Mutational analysis of a minibinder against endoribonuclease YbeY

The target is endoribonuclease YbeY, with the sequence: MDVENDRPPRRGAAGERNSGTMIYPALPATEVLVVAECWRAEAGAEAIIHRAVETAAGMVDTDTGDAELAIMLTDDAGIRTLNANWRGIDKPTNVLSFPALQPTGAPSPDDAPRMLGDIAIAYETLRREACDEHKPFDHHLSHLTIHGFLHLIGYDHETDEEAGEMENLERKILARLGIPDPYAPQERMA

The starting minibinder has the sequence: RRRIFPEPESPEDMLEMYEEMLEEVEEEEREAGESTEESEEAKRVLEELIKARREYVERRRRRR

This is the structural model for those sequences.
Amino acid sequence: MDVENDRPPRRGAAGERNSGTMIYPALPATEVLVVAECWRAEAGAEAIIHRAVETAAGMVDTDTGDAELAIMLTDDAGIRTLNANWRGIDKPTNVLSFPALQPTGAPSPDDAPRMLGDIAIAYETLRREACDEHKPFDHHLSHLTIHGFLHLIGYDHETDEEAGEMENLERKILARLGIPDPYAPQERMA
Amino acid sequence: RRRIFPEPESPEDMLEMYEEMLEEVEEEEREAGESTEESEEAKRVLEELIKARREYVERRRRRR
């Protein structure tokens, strides 16, 4: 079972690619907001997040080139209240995604960048999970960032088929970053 | 399911949603007569989200 927030079970704009006239996609503008002071101990976190989003954006079918998102670096205390208000679950979680529900691939009115939504990531839970799974903090941060980003653009895991599709894409993106498969049986033993 | 707030359909809806969440946290604090570390951190996160969404909405208005 995933620790992701609940989203509407919609396949987003991960539909068919038109292969005849595709041009190189531009990259989304990601704002990283360090809210919880504990993140100050992780000097490389913002760079890791930017690289993860940029890599994912270059590998998805959805055009995110004129889009924005924000990623909030918070802690268990902050995310617990958000999780309670957003999902009705009064517990910390590792990541929450708040999609804007705008159709992906639709042109923005008035040239405005499209707002994909916001992601919140909790430090203590992330650190604990990385330790428990014997993986570098940076690898787990990259995975959660990619996972949240895919939710913003419409991927979901409500069915086994959706979960398989999403996980396969996550593996490919992580492999491009040099990160081992987080869903491999040996790598997931804790 | 268990969502208190409906999913937003626009950045303006997101801003409104975050503002309503902040008001709920503040109301709970007033009813309890105190704040907690959790309520204070949630307010900080919400204030940053609100700031970011206000800035987006303002940029969109001015750039047109």

All complexes of target and binder described here are computed models, and the binding outcomes drawn from them are predictions, not measurements.

Round 1 introduces Met17→Tyr and Glu24→Leu into the binder's first helix, and predicted affinity decreases sharply. In the parent sequence, Met17 rests against target Trp86, while Glu24 only grazes target Asn85. The variant cannot be placed reliably on the target, so its contacts are unknown and neither mutation can be singled out. Both are discarded.

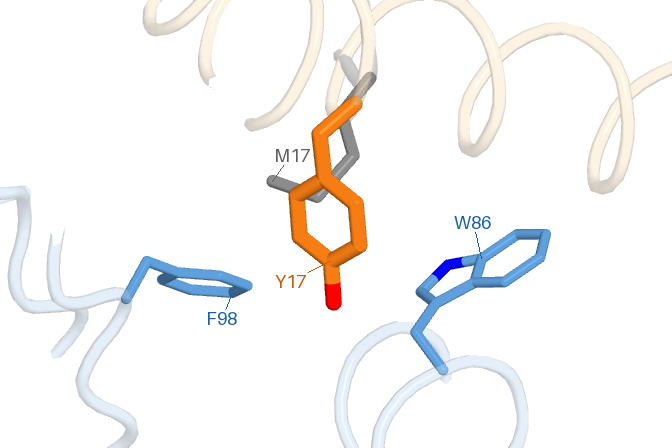
Met17→Tyr near target Trp86 and Phe98, with the old side chain in gray, the new one in orange and target residues in blue. Throughout, dashed lines are the polar contacts of just the one model drawn; the text follows the consensus of the predictions, so the two can differ.

In round 2, Arg2→Tyr in the binder's N-terminal loop and Val45→Met in its second helix together decrease predicted affinity. Arg2 brushes target Gly88, whereas Tyr2 finds no lasting partner. Val45 sits against target Val35, Met72 and Leu82; methionine keeps the last two but exchanges Val35 for Gly78. A compact, branched side chain may suit this hydrophobic patch better, although the loop mutation could also contribute. The parent sequence is retained.

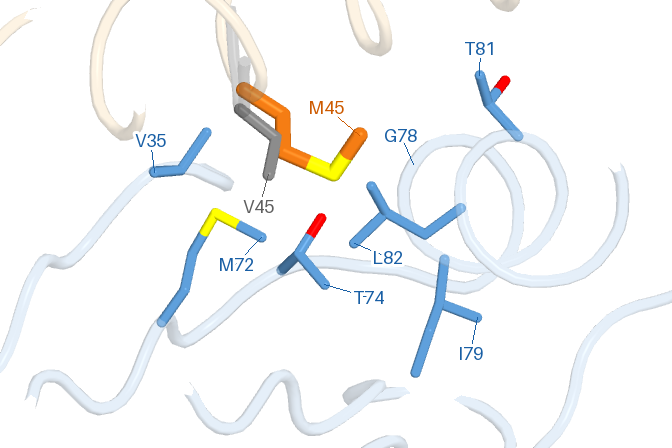
Val45→Met among target residues including Val35, Met72, Gly78 and Leu82.

Round 3 makes two loop mutations, Arg3→Lys and Glu7→Ile, and predicted affinity is essentially unchanged. Position 3 loses its faint contact with target Asn85 and Trp86. Glu7 lies against target Trp86 and Leu101, while Ile7 only just reaches target Pro99. The packing of Glu7 therefore appears dispensable in this setting, but neither mutation is adopted.

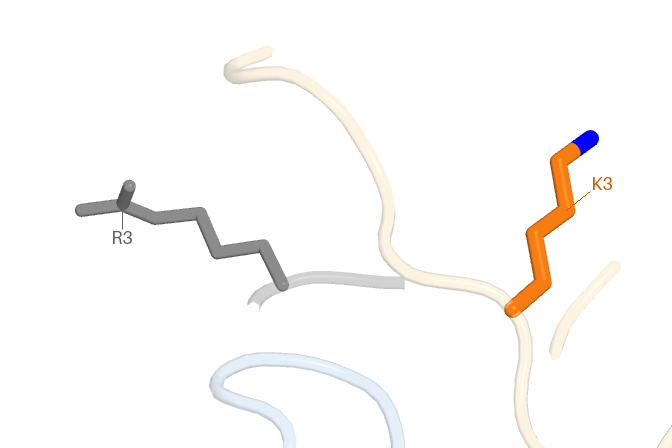
Arg3→Lys, with the old binder superimposed on the new pose and no target residue near enough to draw.

Round 4 pairs Arg3→Lys with Val25→Tyr in the first helix, and predicted affinity decreases. Lys3 makes only glancing contact with target Asn85. Where Val25 scarcely reaches target Thr81 and Asn85, the larger tyrosine packs against the former and hydrogen-bonds to the latter. These added contacts do not explain the decrease, and the parent sequence stands.

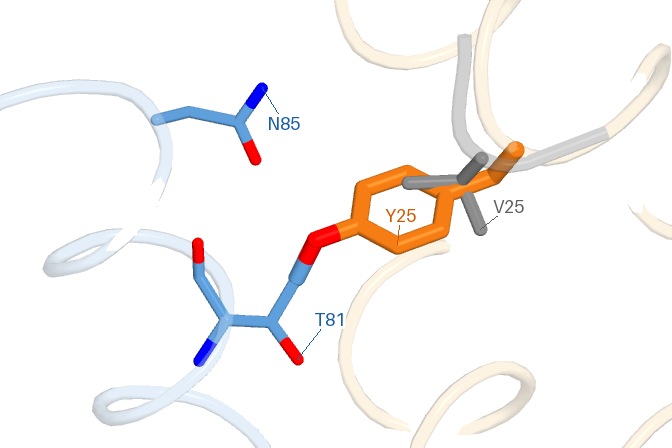
Val25→Tyr beside target Thr81 and Asn85.

With Ala42→Tyr and Glu48→Asp, both in the second helix, round 5 gives a decrease in predicted affinity. Tyr42 meets target Thr81 as alanine did, but the shorter Asp48 loses target Met72 and keeps only a trace of contact with Val35. The binder also shifts, separating its Glu38 from target Ala77 and its Glu41 from target Asp75. Either extra bulk at position 42 or reduced reach at position 48 could be responsible, and neither mutation is kept.

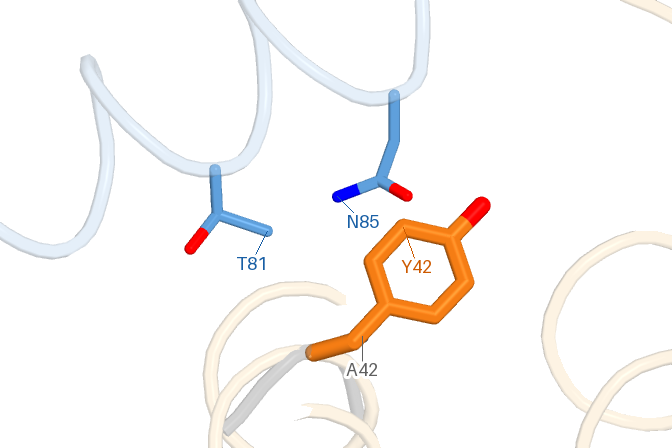
Ala42→Tyr near target Thr81 and Asn85, with the old binder overlaid on the new pose.

Round 6 combines Glu38→Phe and Val45→Met in the second helix. Predicted affinity decreases, and the pair is dropped. Phe38 still lies against target Ala77 but cannot form the glutamate's salt bridge with target Arg80. Met45 retains the valine's partners and adds target Thr74 and Gly78, yet the binder moves, and its Tyr18, Leu46 and Glu48 lose packing against target Asp118, Leu82 and Met72, respectively. Both variants carrying Met45 fare worse, which suggests a poor fit, though neither isolates it.

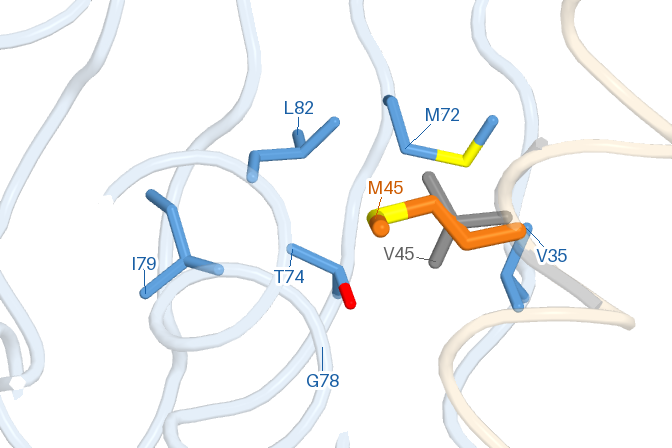
Val45→Met with target Val35, Met72, Thr74, Gly78, Ile79 and Leu82.

The single mutation of round 7, Arg53→Asn in the second helix, causes a large decrease in predicted affinity. Arg53 lies along target Met115 and forms a salt bridge with target Asp118; with asparagine, no dependable binding arrangement emerges. The short, neutral amide probably lacks both the reach and the charge that this site requires. Arg53 is retained.

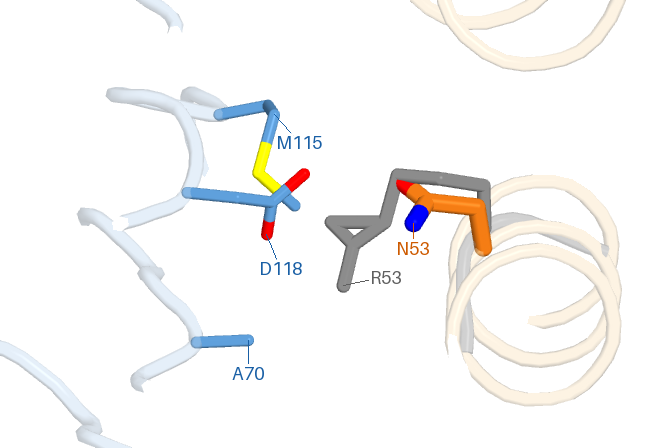
Arg53→Asn near target Ala70, Met115 and Asp118, with the variant superimposed on the earlier pose.

Round 8 tests Phe5→Leu in the loop and Tyr56→Leu in the second helix, which decrease predicted affinity. Position 5 moves from target Asn85 to Trp86. Tyr56 covers target Glu68, Pro113 and Met115 and hydrogen-bonds to the Pro113 backbone, whereas leucine keeps only Glu68. The binder repositions, gaining some contacts, such as its Ala52 with target Leu33, and losing others, such as its Met14 with target Gly117. A broad aromatic ring may matter at one or both sites, and the parent sequence remains in place.

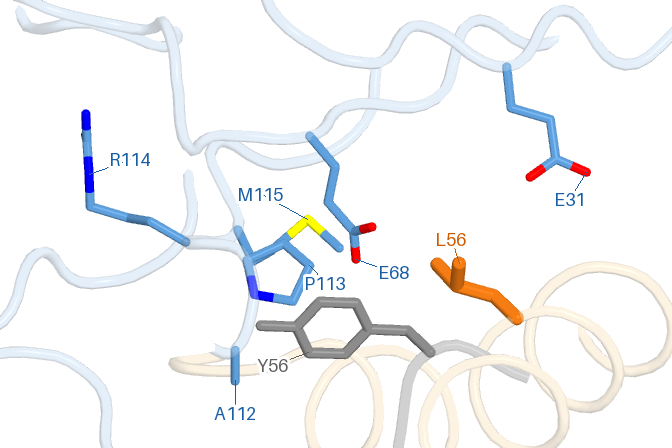
Tyr56→Leu among target residues including Glu68, Pro113 and Met115.

In round 9, Arg3→Lys alone leaves predicted affinity about the same. Arginine skims target Asn85 and Trp86, and lysine similarly skims Ala84 and Asn85. Elsewhere, binder Arg63 gains contact with target Ala112, and binder Tyr18 loses packing against target Asp118. The mutation is not adopted, but its neutrality points to Val25→Tyr as the likelier cause of the decrease in round 4.

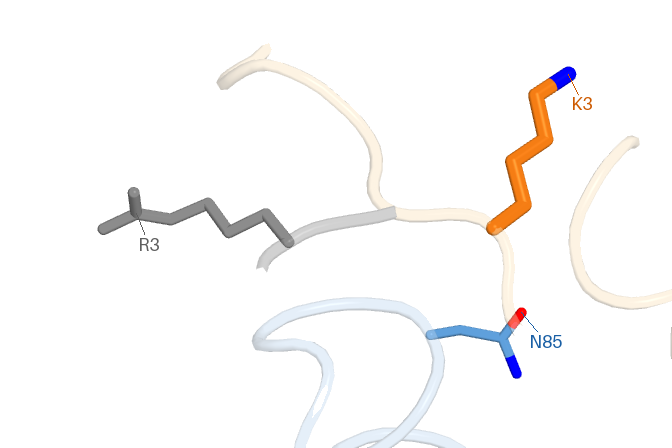
Arg3→Lys near target Asn85, with the old binder overlaid on the new pose.

Round 10 brings Glu9→Tyr in the loop and Met14→Lys in the first helix, and predicted affinity decreases steeply. Glu9 is peripheral, just reaching target Ala100 and Leu101, while Met14 nestles against target Ala100 and Gly117. The variant has no well-defined placement. Burying a charge where methionine sat is a plausible cause, although the two mutations are not separated. Both are rejected.

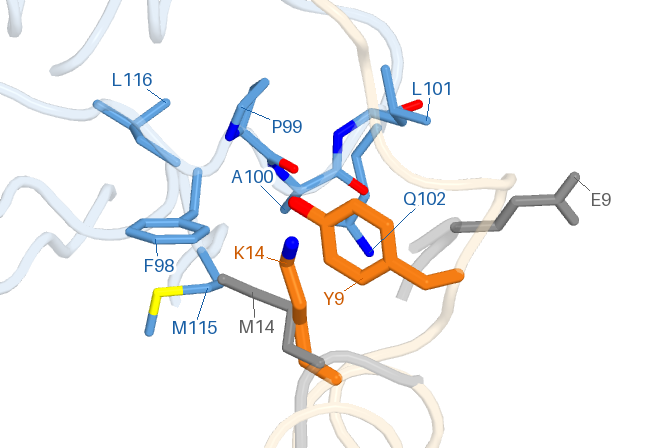
Met14→Lys and Glu9→Tyr near target Phe98, Ala100, Leu101 and Met115, with the variant superimposed on the earlier pose.

Round 11 tests Tyr56→Phe and Arg60→Leu in the second helix, which increase predicted affinity. Phe56 gives up the hydrogen bond to the target Pro113 backbone but preserves packing against target Glu68, Pro113 and Met115 and adds Arg114. Leu60 touches target Ala112 more lightly than arginine did, and binder Glu41 picks up target Ala36. Together with round 8, this suggests that the ring at position 56 matters more than its hydroxyl, though the gain cannot be assigned to either mutation. The double mutant becomes the parent sequence.

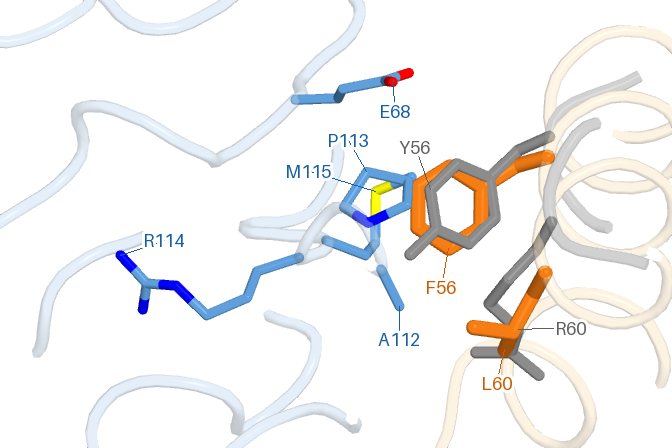
Tyr56→Phe and Arg60→Leu with target Glu68, Ala112, Pro113, Arg114 and Met115.

In round 12, Arg44→Lys in the second helix increases predicted affinity. Arginine hardly meets target Val35, whereas lysine packs against it, perhaps because its slimmer chain settles more easily on that hydrophobic side chain. Binder Glu37 and Glu41 gain contact with target Ala77, while Glu41 leaves target Ala36 and binder Arg2 leaves target Ala84 and Asn85. Lys44 is carried forward.

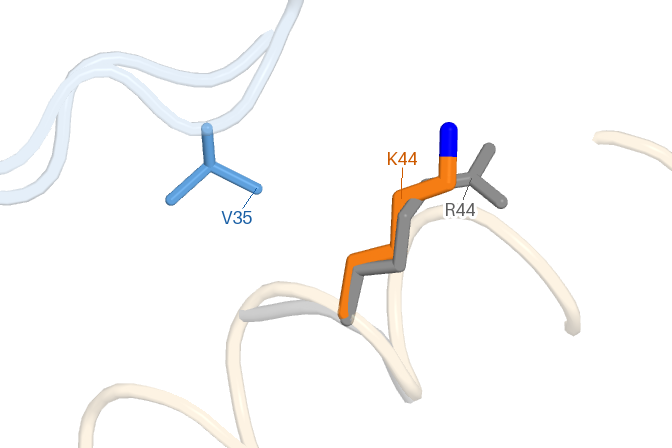
Arg44→Lys beside target Val35.

Round 13 couples Phe5→Leu in the loop with Tyr18→Glu in the first helix, and the decrease in predicted affinity is large. In the current parent sequence, Phe5 only brushes target Asn85, but Tyr18 packs against target Phe98 and hydrogen-bonds to target Asp118. No reliable complex is obtained for the variant. Glutamate would remove the ring and put a negative charge near that aspartate, making it the more probable cause, though it is not tested alone. Neither mutation is kept.

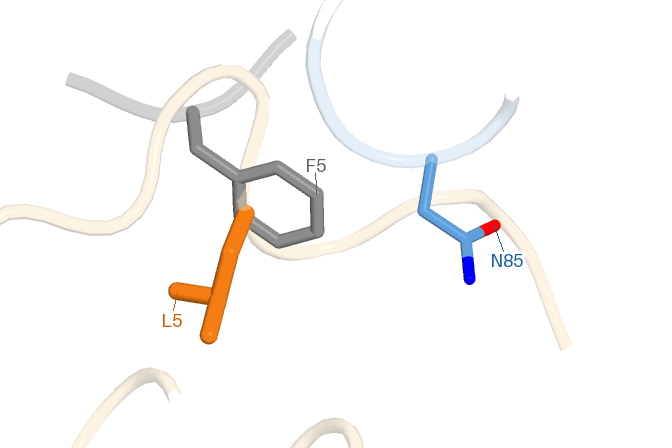
Phe5→Leu beside target Asn85.

Leu49→Phe, in the second helix, is the only mutation in round 14, and predicted affinity decreases. Both side chains contact target Met72 and Asp118, and binder Arg2 and Ile4 even gain contacts with target Ala84 and Gly88, respectively. The contacts offer no clear explanation; the rigid ring may simply fit the space less well. Leucine stays.

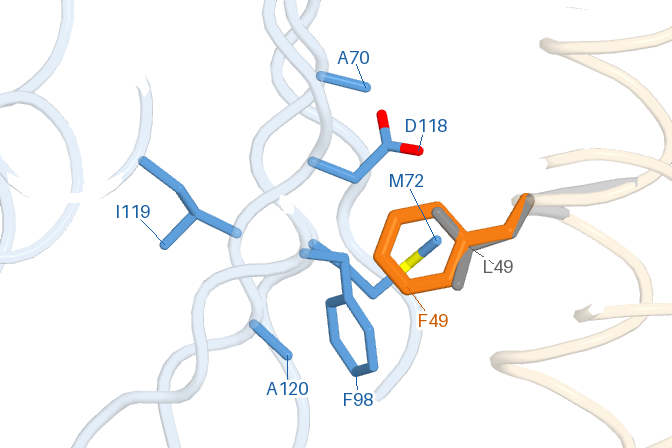
Leu49→Phe among target residues including Met72, Phe98 and Asp118.

Round 15 combines Leu49→Phe with Arg3→Lys, and predicted affinity again decreases relative to the parent sequence. Phe49 keeps the same partners, target Met72 and Asp118, while Lys3 grazes target Asn85 where Arg3 has no persistent contact. The conservative loop mutation does not appear to offset the phenylalanine, and both are set aside.

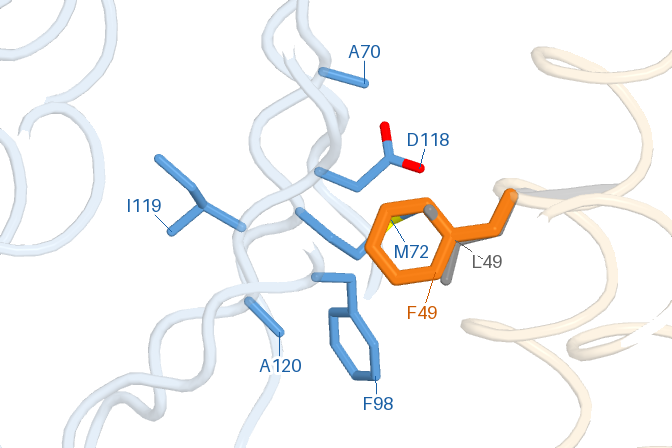
Leu49→Phe with target Ala70, Met72, Phe98, Asp118, Ile119 and Ala120.

Round 16 introduces Phe5→Tyr in the loop and Glu38→Val in the second helix, and predicted affinity increases. In place of the phenylalanine's light touch, Tyr5 packs against target Asn85, and their backbones form a hydrogen bond. The adjoining loop also engages: binder Arg2 meets target Ala84, Arg3 makes a backbone hydrogen bond to target Asn85, and Ile4 meets target Gly88. Val38 keeps target Ala77 and replaces the salt bridge to target Arg80 with packing. Binder Met21 loses target Trp86, and binder Glu37 no longer sits near the like-charged target Asp75. A better-seated loop and reduced repulsion may both contribute, and the two mutations enter the parent sequence together.

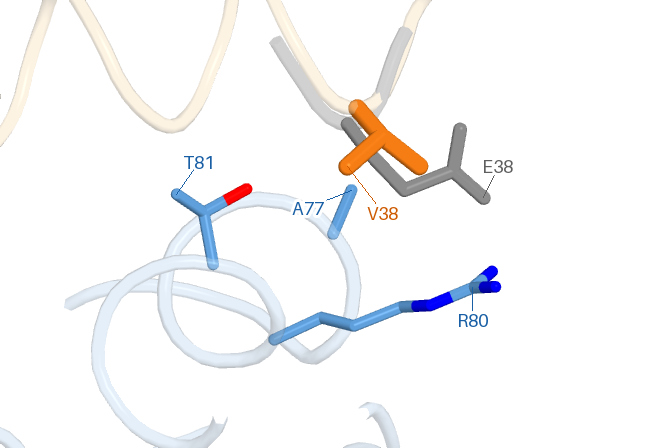
Glu38→Val near target Ala77, Arg80 and Thr81.

In round 17, Arg2→Ala in the loop and Tyr18→Phe in the first helix greatly decrease predicted affinity. Position 2 trades target Ala84 and Asn85 for Gly88. Phe18 still contacts target Phe98 but loses both the packing and the hydrogen bond with target Asp118. The hydrogen bonds from binder Arg3 and Glu24 to target Asn85 also disappear, as does the contact of binder Glu7 with target Trp86. The tyrosine hydroxyl may be important, but a loosened loop is another possible cause. The parent sequence is unchanged.

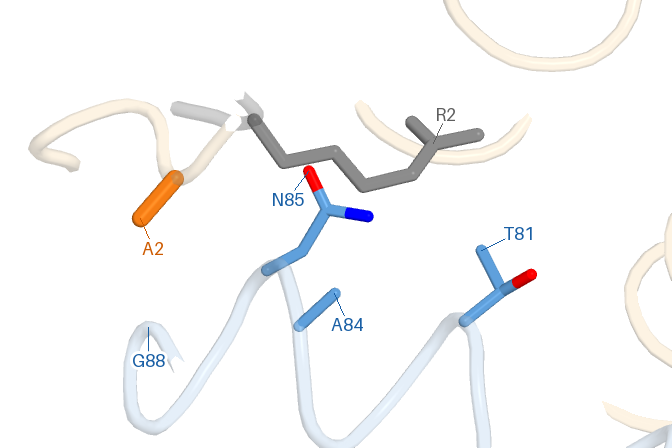
Arg2→Ala with target Thr81, Ala84, Asn85 and Gly88.

Round 18 makes the loop mutations Arg3→Ala and Ser10→Ile, and predicted affinity decreases sharply. Neither new residue holds a stable contact, so the backbone hydrogen bond from Arg3 to target Asn85 and the slight contact of Ser10 with target Ala100 are gone. The binder shifts, its Arg2 and Ile4 leave target Ala84 and Gly88, and its Tyr5 loses the backbone bond to target Asn85. Either mutation could disturb the loop, including the loss of a serine that may cap the first helix. Both are discarded.

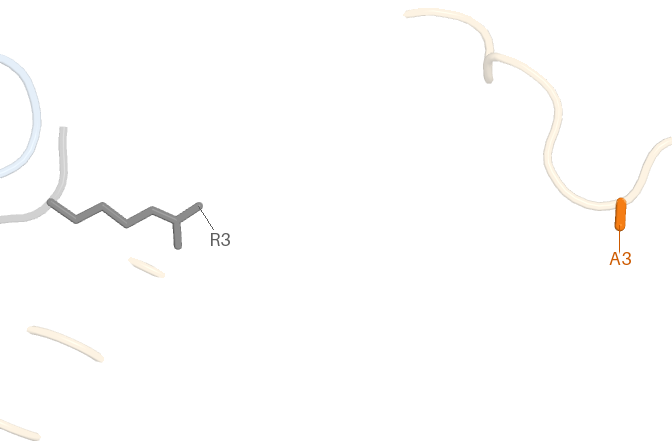
Arg3→Ala, with the old binder superimposed on the new pose and no target residue close enough to show.

The best design overall is that of round 16, which carries Phe5→Tyr, Glu38→Val, Arg44→Lys, Tyr56→Phe and Arg60→Leu. Its predicted affinity is far higher than that of the starting binder, and its interface is modeled with confidence.

Its sequence is: RRRIYPEPESPEDMLEMYEEMLEEVEEEEREAGESTEVSEEAKKVLEELIKARREFVERLRRRR

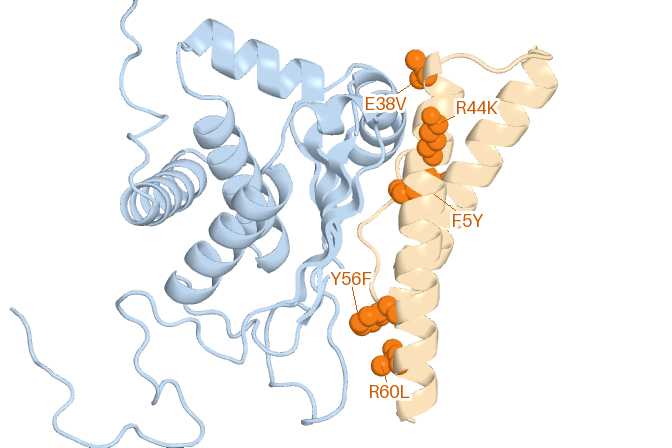
The whole final complex, with the target in pale blue, the binder in pale orange and the side chains that differ from the start as orange spheres.

Taken together, the predictions favor a binder that meets target Asp118 with a long, positive side chain at position 53 and an aromatic hydrogen-bond donor at position 18. The evidence for Arg53 is direct, while that for Tyr18 comes from paired mutations. Around them, the favored residues are hydrophobic and moderate in size: Met14 against target Phe98, Ala100 and Gly117, Met17 against target Trp86, Val45 against target Leu82, and Leu49 against target Met72.

Toward the edges, the models favor an aromatic ring at binder position 56 over target Pro113 to Met115, with phenylalanine scoring well alongside Leu60, and lysine over arginine at position 44. They also favor an N-terminal loop held to target Asn85 through backbone hydrogen bonds, as seen when Tyr5 and Val38 are introduced together. They disfavor asparagine at position 53 and phenylalanine at 49 and, less certainly because the mutations are paired, charge at 14 or 18, extra bulk at 17, 25, 42 or 45, and changes that unseat the loop. Added contacts alone do not ensure higher predicted affinity; side chains that fit the available space and preserve the interactions with target Asp118 and Asn85 appear to matter more.